# Minibinder design against the synaptotagmin-8 C2 domain

A phenylalanine on a loop just beyond a β-strand was the landmark of this site on the C2 domain of human synaptotagmin-8. Binding was never measured; all structures and outcomes here were computed predictions.

Target sequence: QWGCLQLSLEFDFGSQEIRVGLRQAADLRPGGTVDPYARVSVSTQAGHRHETKVHRGTLCPVFDETCCFHIPQAELPGATLQVQLFNFKRFSGHEPLGELRLPLGTVDLQHVLEHWY

Starting minibinder, 82 residues: SPPRLLKNFKLRYKGERFAAALYERDDRIVIVVEDVSPELVADPEFMEGLIGFLRLMTRRSGLPAEVRLNVSDGEILDTPLN

Co-folded model of the target and the binder:
């Protein structure tokens, strides 16, 4: 379980792309450090994902990375943004640190586009 | 009673950025679109795209919705969304 993630969302309805800004995370694990990176994907575009650089030895990585996903406007109401955080492992499967699933589509979903989760 | 902020969208069209804020008030959705240039408001393709986007983003609420466009030159345009 990790503490929080700051991100931003912007939709370009001319080109039908969502721009995801991954700002930073904090409090990723009590009692030690990790080598975190993040993976970003959207439910409507299977197989397309963005992975950030690995940040060594920190519980508070500053990613400052932006990625874009094509989402036809009609699919936005049913779409989900997924952000997964992993601890990088050199010789083994990477350890999951946490996951955020953010529905993109309804007024009932959430109140913050640039906020800690 | 004051409106309750539900969601902010950062939006982009043809290189111009603007924002839409969705509020709930009295079982209605009120959408305020900020800083829209007069050139975009005059563009029927932009207006059609914006209205279509906002309609899709509010459809599942089941509530009536209206849009206020705050044009950067000071003009205010109000329209029902559904």
């Amino acid at each position: 379980q990790w503490g929080c993630l700051q991100l931003s969302l912007e939709f370009d309805f001319g080109s039908q792309e969502i721009r995801v800004g991954l700002r930073q995370a904090a409090d990723l694990r009590p009692g030690g450090t990790v080598d975190p990176y993040a993976r970003v994907s959207v439910s409507t575009q299977a197989g397309h994902r963005h992975e950030t650089k690995v940040h060594r030895g920190t519980l508070c990585p500053v990613f400052d990375e932006t990625c874009c996903f094509h989402i036809p406007q009609a699919e936005l109401p049913g779409a989900t943004l997924q952000v997964q955080l992993f601890n990088f492992k050199r010789f083994s499967g990477h350890e999951p640190l946490g996951e955020l699933r953010l529905p993109l589509g309804t007024v009932d979903l959430q109140h913050v586009l640039e906020h800690w989760y | 009673s004051p409106p309750r902020l539900l969601k902010n969208f950062k939006l982009r069209y043809k290189g111009e950025r603007f924002a839409a804020a969705l509020y709930e008030r009295d079982d209605r959705i009120v959408i305020v679109v900020e800083d829209v240039s007069p050139e975009l408001v005059a563009d029927p393709e932009f207006m059609e795209g914006l209205i279509g986007f906002l309609r899709l983003m509010t459809r599942r609420s089941g509530l009536p919705a209206e849009v206020r466009l705050n044009v950067s030159d000071g003009e205010i345009l109000d329209t029902p969304l559904n």

In the starting model, that residue, target Phe13, was surrounded by binder Tyr13, Phe18, Phe46 and Leu50. The binder's first strand paired with the target backbone at Phe11 and Phe13, while its Arg12 and Arg17 formed salt bridges with target Glu10. Its second helix lay against target Phe11, Gln73, Leu76 and Gly105. Each mutant carried one or more swaps in the binder and was compared with the working design, the best sequence up to that point.

## The first strand and second helix

N8S+M57L ranked far higher than the start and became the working design. Binder position 8 had no stable contact as either residue. Met57 had rested on target Gly105, whereas Leu57 only grazed target Leu109. The binder also shifted, losing its backbone pairing with target Phe11. Its Lys7 now formed a salt bridge with target Asp108, its Phe9 met target Gln110, and its Lys14 backbone bonded to target Asp12. The new placement may explain the gain, but neither swap could be credited alone.

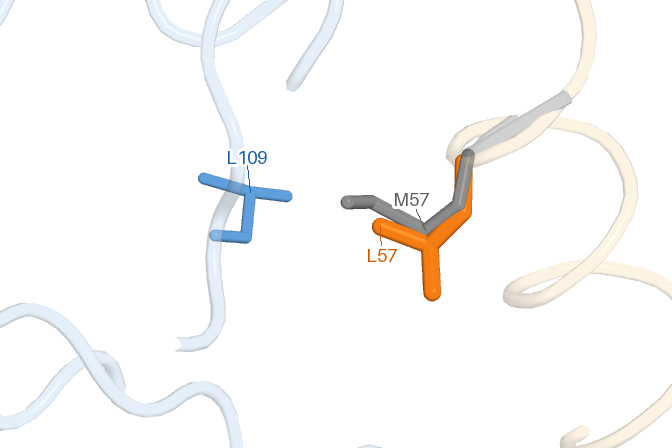
M57L near target Leu109, with the old binder laid onto the new pose, the old side chain in gray, the new in orange and the target residue in blue. Dashes in these pictures mark polar contacts in a single prediction; some don't hold up in repeat predictions, and the text doesn't count them.

K7R+Y13F+G49A+L50I was predicted to be severely damaging and was dropped. Binder Lys7 had paired with target Asp108, while binder Tyr13, Leu50 and, marginally, Gly49 had bordered target Phe13. The mutant could not be placed reliably. Reshaping several walls of that pocket at once may have spoiled the fit.

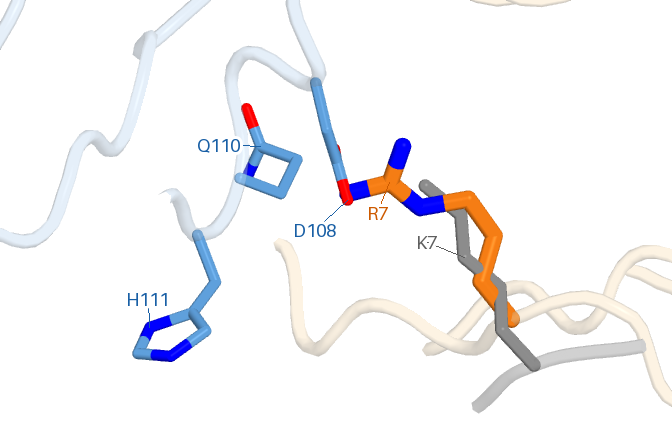
K7R, laid onto the earlier pose, with target Asp108, Gln110 and His111.

## Around target Glu10, Asp12 and Phe13

R12N+R17N was predicted to be tolerated, with no gain, so the working design stood. The binder lost Arg12's salt bridges to target Glu10 and Asp12, and Arg17's to Glu10. Its Asn12 still lay against target Asp12 and kept the backbone pairing with target Phe13. Relief of the repulsion between binder Arg12 and target Arg19 may have offset the lost attraction.

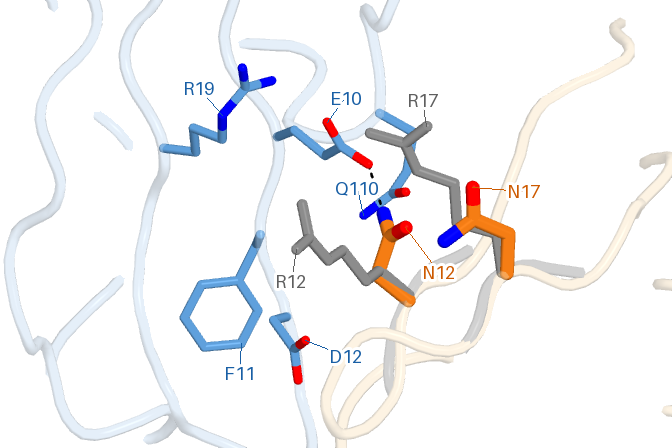
R12N+R17N with target Glu10, Asp12 and Arg19.

R12K ranked far lower and was discarded. Lysine kept the charge with which arginine had engaged target Glu10 and Asp12, yet no dependable binding mode emerged. Since neutral asparagine had been accepted in the preceding mutant, the contacts did not explain this result.

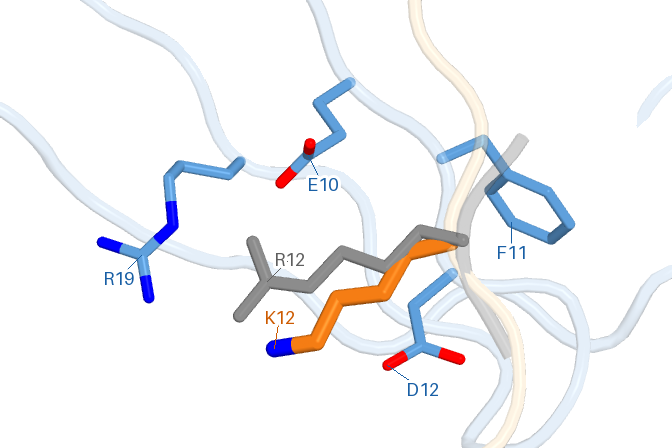
R12K with target Glu10, Phe11, Asp12 and Arg19.

Y13W+G49F was expected to reduce affinity sharply and was not kept. Binder Tyr13 had covered target Phe13 and Gly14, with binder Gly49 close by, and the mutant's position was uncertain. Two enlarged side chains may have crowded the same target ring, though their effects could not be separated.

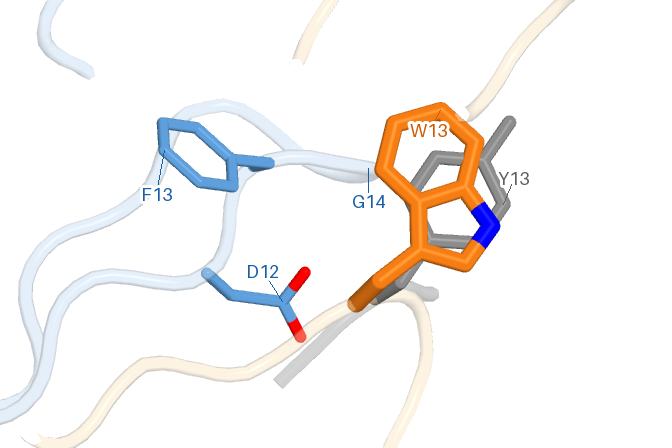
Y13W with target Asp12, Phe13 and Gly14.

K7R+R17Y ranked about level with the working design and did not replace it. Binder Arg7 preserved the salt bridge to target Asp108. Binder Tyr17 leaned on target Glu10 and hydrogen-bonded to it, plausibly compensating for the lost charge pair. A contact between binder Arg60 and target Thr106 disappeared without evident cost.

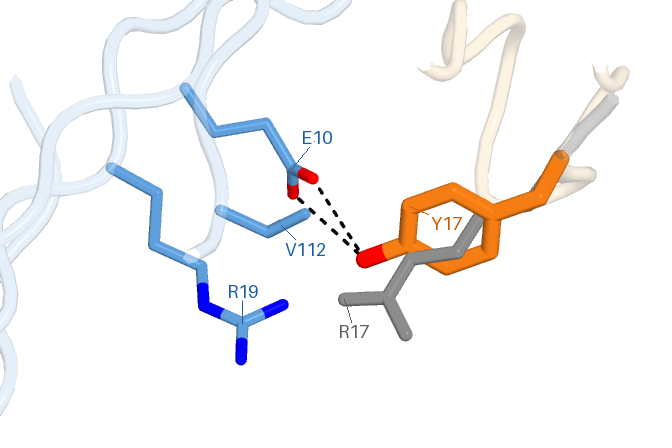
R17Y with target Glu10, Arg19 and Val112.

## The helix face over target Phe11

F53Y was expected to enhance affinity and was carried forward. Binder Phe53 had touched target Phe11, Phe13, Gln73, Leu109 and Gln110. Tyrosine kept only the aromatic partners, and binder Arg60 left target Thr106. A hydroxyl may suit the partly polar rim of this patch, but the contacts alone did not account for the gain.

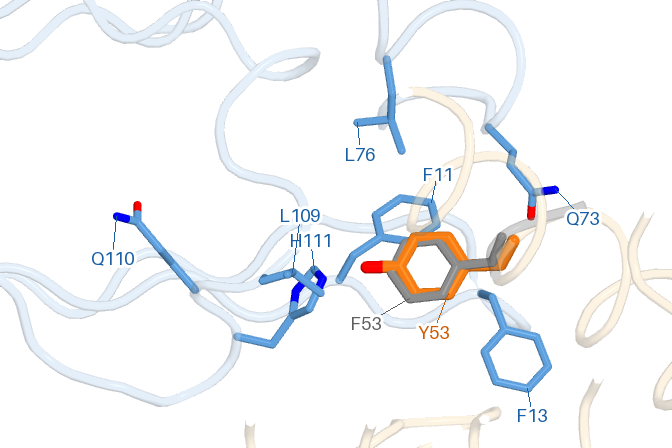
F53Y with target Phe11, Phe13, Gln73, Leu109 and Gln110.

Y53I ranked lower, so tyrosine stayed. Isoleucine still reached target Phe11 and Phe13 and added target Gln73, which also bonded to the backbone of binder Gly49. Despite these additions, a branched aliphatic group probably matched the target's rings less well than a flat aromatic one.

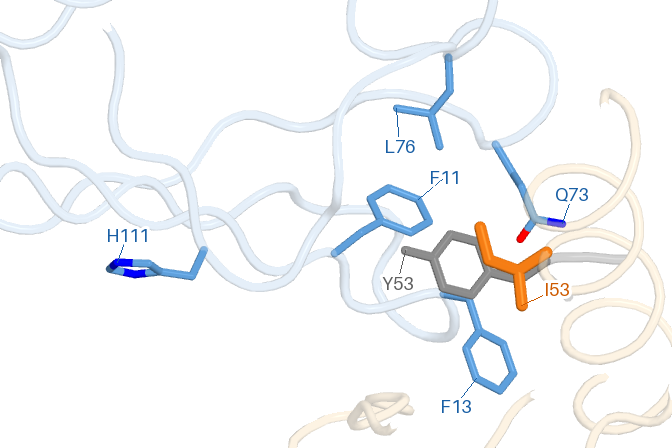
Y53I with target Phe11, Phe13, Gln73 and Leu76.

## The binder's hairpin

G15K was predicted to be damaging and was set aside. In the loop between the binder's first two strands, Gly15 had made a backbone hydrogen bond to target Asp12. Lysine lost it, and new packing of binder Lys7 against target Asp108 did not compensate. Glycine allows backbone angles that strain other residues, and this turn may have relied on them.

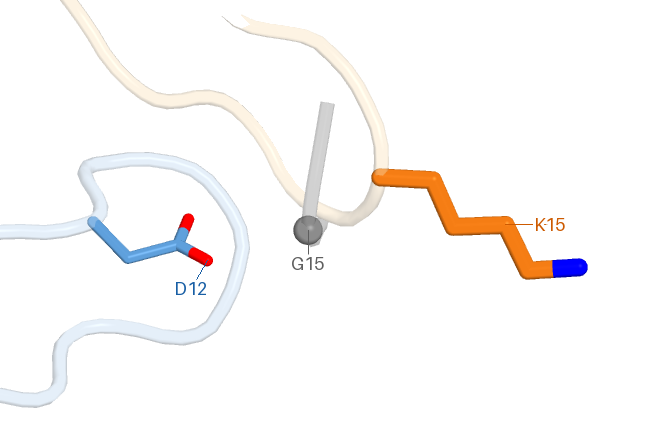
G15K beside target Asp12.

K10R+A19P left the ranking essentially unchanged and was not adopted. Neither binder position held a lasting target contact before or after, although binder Arg60 regained target Thr106. Proline often disrupts strands, but no net penalty appeared here.

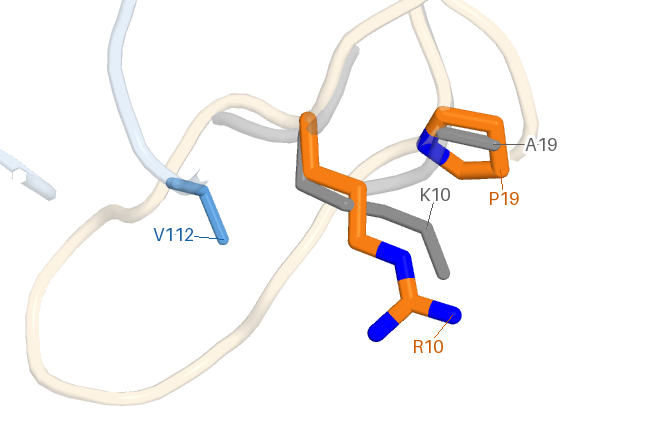
K10R+A19P with target Val112.

## The second helix and neighboring loops

L57M was predicted to be neutral, and leucine remained. Binder Leu57 had no persistent partner by this stage, while the restored methionine reached target Gln110. Leucine therefore seemed dispensable in this background, whatever its role in the first mutant.

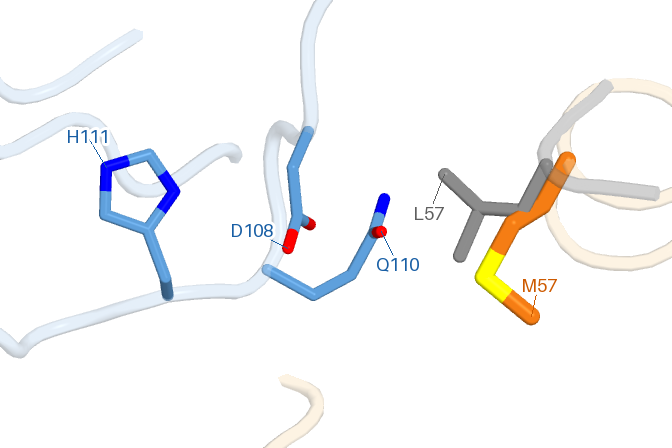
L57M with target Asp108, Gln110 and His111.

L56V ranked about the same and was not retained. Binder Leu56 had spanned target Leu76 and Pro77. The shorter valine met only Pro77, which binder Arg59 now touched too. This hydrophobic edge appeared to accept some variation in size.

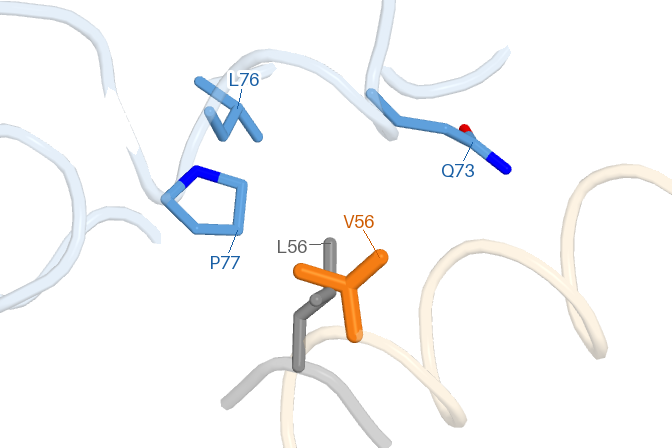
L56V with target Gln73, Leu76 and Pro77.

G49V was expected to reduce affinity and was dropped. Glycine had only brushed target Phe13 and Gln73, whereas valine settled against Phe13, as did binder Leu11. The cost of a β-branched residue at this point in the helix may have outweighed the extra packing.

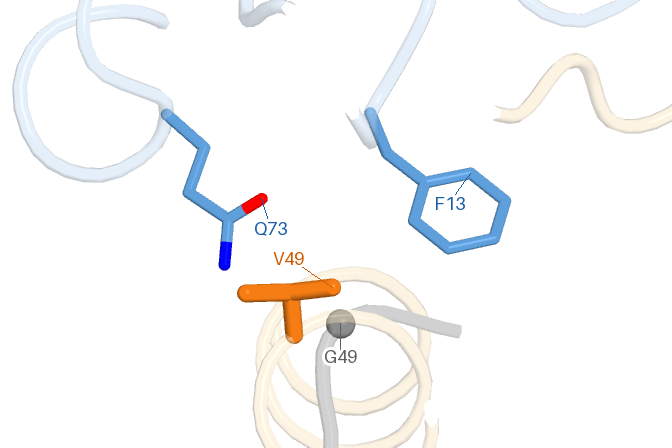
G49V with target Phe13 and Gln73.

Y13I+K14I+L22I+Y53R ranked far lower, leaving the working design intact. No credible complex was obtained. The swaps removed the binder's Tyr13 and Tyr53 rings from target Phe13 and altered its Lys14, which had engaged target Asp12 and Gly14; its Leu22 had no regular partner. Lost aromatic packing and a new charge beside a hydrophobic patch were plausible causes, but neither was isolated.

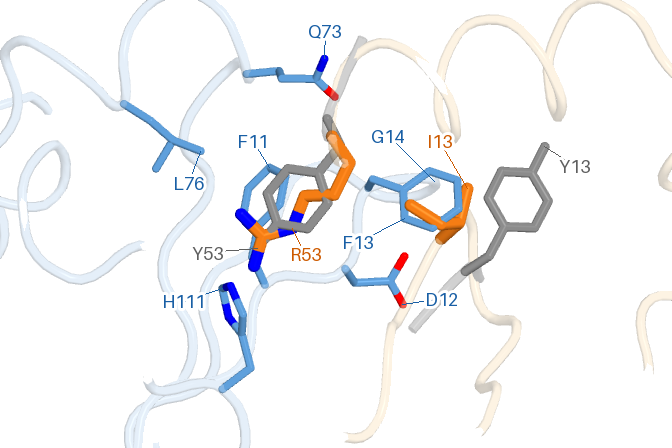
Y53R and Y13I, laid onto the earlier pose, with target Phe11, Phe13 and Gly14.

K10R+K14N+G49Y+L56I was predicted to be advantageous and became the working design. Binder Asn14 kept lysine's contacts with target Asp12 and Gly14 and added a hydrogen bond to the backbone of target Ser15. Where glycine had offered little, binder Tyr49 lay against target Phe13 and bonded through its backbone to target Gln73. Binder Ile56 exchanged target Leu76 for Gln73 while keeping Pro77, and binder Arg10 merely skimmed target Gln110. Binder Tyr53 and Arg59 also picked up target Leu76 and Pro77, respectively. Fuller packing and the new hydrogen bonds may all have contributed.

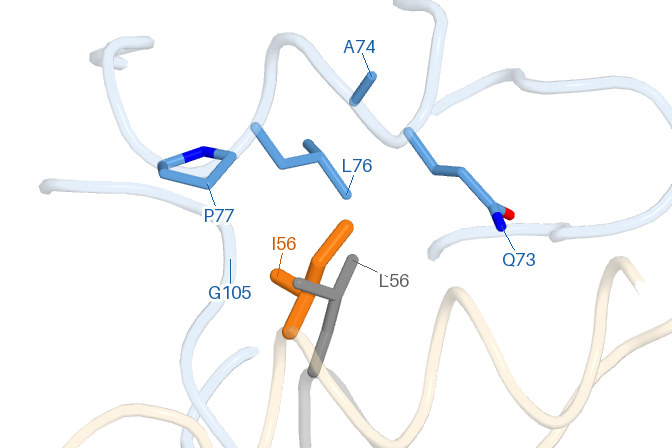
L56I with target Gln73, Leu76 and Pro77.

Y53V+R59M was predicted to be highly damaging and was rejected. Binder Tyr53 had sat among target Phe11, Phe13, Gln73 and Leu76, while binder Arg59 had touched target Pro77 and bonded to the backbone of target Gly105. The mutant had no trustworthy docking position, which could have reflected loss of the ring, the hydrogen-bond donor or both.

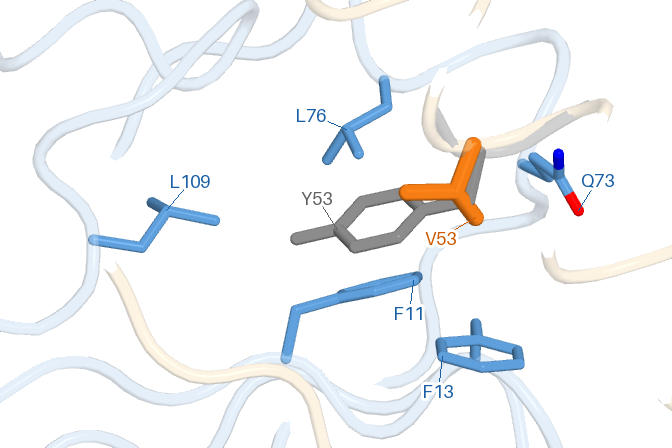
Y53V with target Phe11, Phe13, Gln73 and Leu76.

## The turn facing target Gly14 and Ser15

N14Y+I56L was predicted to be tolerated, without benefit, and was not taken forward. Binder Tyr14 kept the backbone bond to target Asp12, lay along target Gly14 and Ser15, and bonded to the backbone of Gly14 instead of Ser15. Binder Leu56 held target Gln73 but lost Pro77. Elsewhere, binder Tyr49 gained target Gly14 and binder Tyr53 lost target Leu76. These exchanges apparently balanced out.

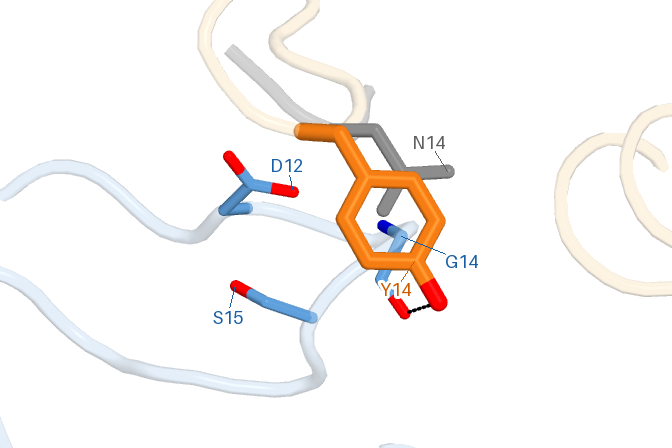
N14Y with target Asp12, Gly14 and Ser15.

N14V ranked lower, so asparagine stayed. Valine preserved the contacts with target Asp12 and Gly14, but its side chain could not hydrogen-bond to target Ser15. Lysine, asparagine and tyrosine all carry a polar group, suggesting that this position favored one beside the target's loop backbone.

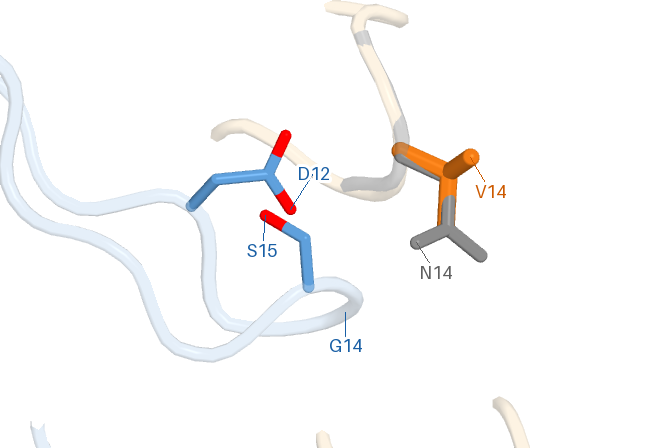
N14V with target Asp12, Gly14 and Ser15.

## The patch between target Phe11 and Leu76

Y53V alone was expected to reduce affinity greatly and was discarded. Without the ring that had contacted target Phe11, Phe13, Gln73 and Leu76, the binder could not be positioned with confidence. This swap was thus sufficient for a large loss without R59M. Valine, smaller even than isoleucine, probably left the patch underfilled.

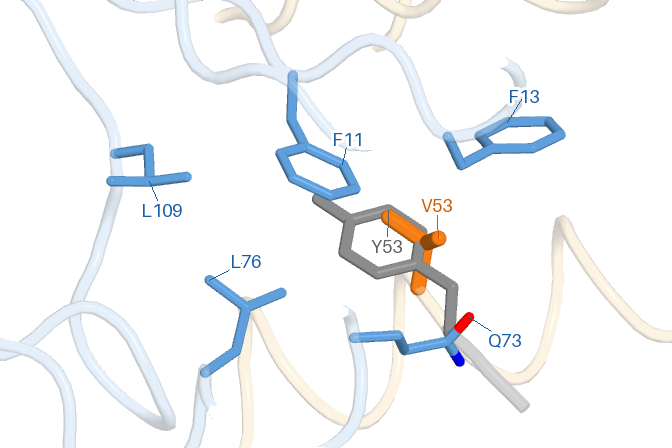
Y53V with target Phe11, Phe13, Gln73, Leu76 and Leu109.

## The whole interface

The best design was N8S+K10R+K14N+G49Y+F53Y+L56I+M57L, which ranked far higher than the start and had a confidently predicted interface.

Final sequence: SPPRLLKSFRLRYNGERFAAALYERDDRIVIVVEDVSPELVADPEFMEYLIGYLRILTRRSGLPAEVRLNVSDGEILDTPLN

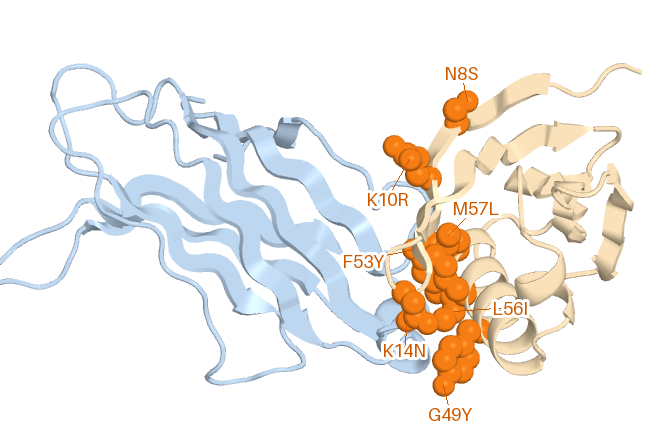
The final complex, with the target in pale blue, the binder in pale orange and side chains that differ from the start as orange spheres.

The predictions favored a binder that enclosed target Phe13 with aromatic and hydrophobic side chains, here Tyr13, Phe46, Tyr49, Leu50 and Tyr53. The clearest preference was for a ring at binder position 53, with tyrosine ahead of phenylalanine. Tyr49 was favored only as part of a combination. In the binder's turn, the models preferred a hydrogen-bonding side chain at 14 and glycine at 15, with both backbones engaging target Asp12.

The binder's edges were more permissive, accepting lysine or arginine at 7 opposite target Asp108, leucine, valine or isoleucine at 56, and leucine or methionine at 57. Its Arg12 and Arg17 complemented the target's acidic residues but could be replaced together by asparagine. The predictions argued against valine or isoleucine at 53, valine at 14 or 49, and lysine at 12 or 15. They also called for caution at binder Tyr13, since every combination that replaced it ranked far lower.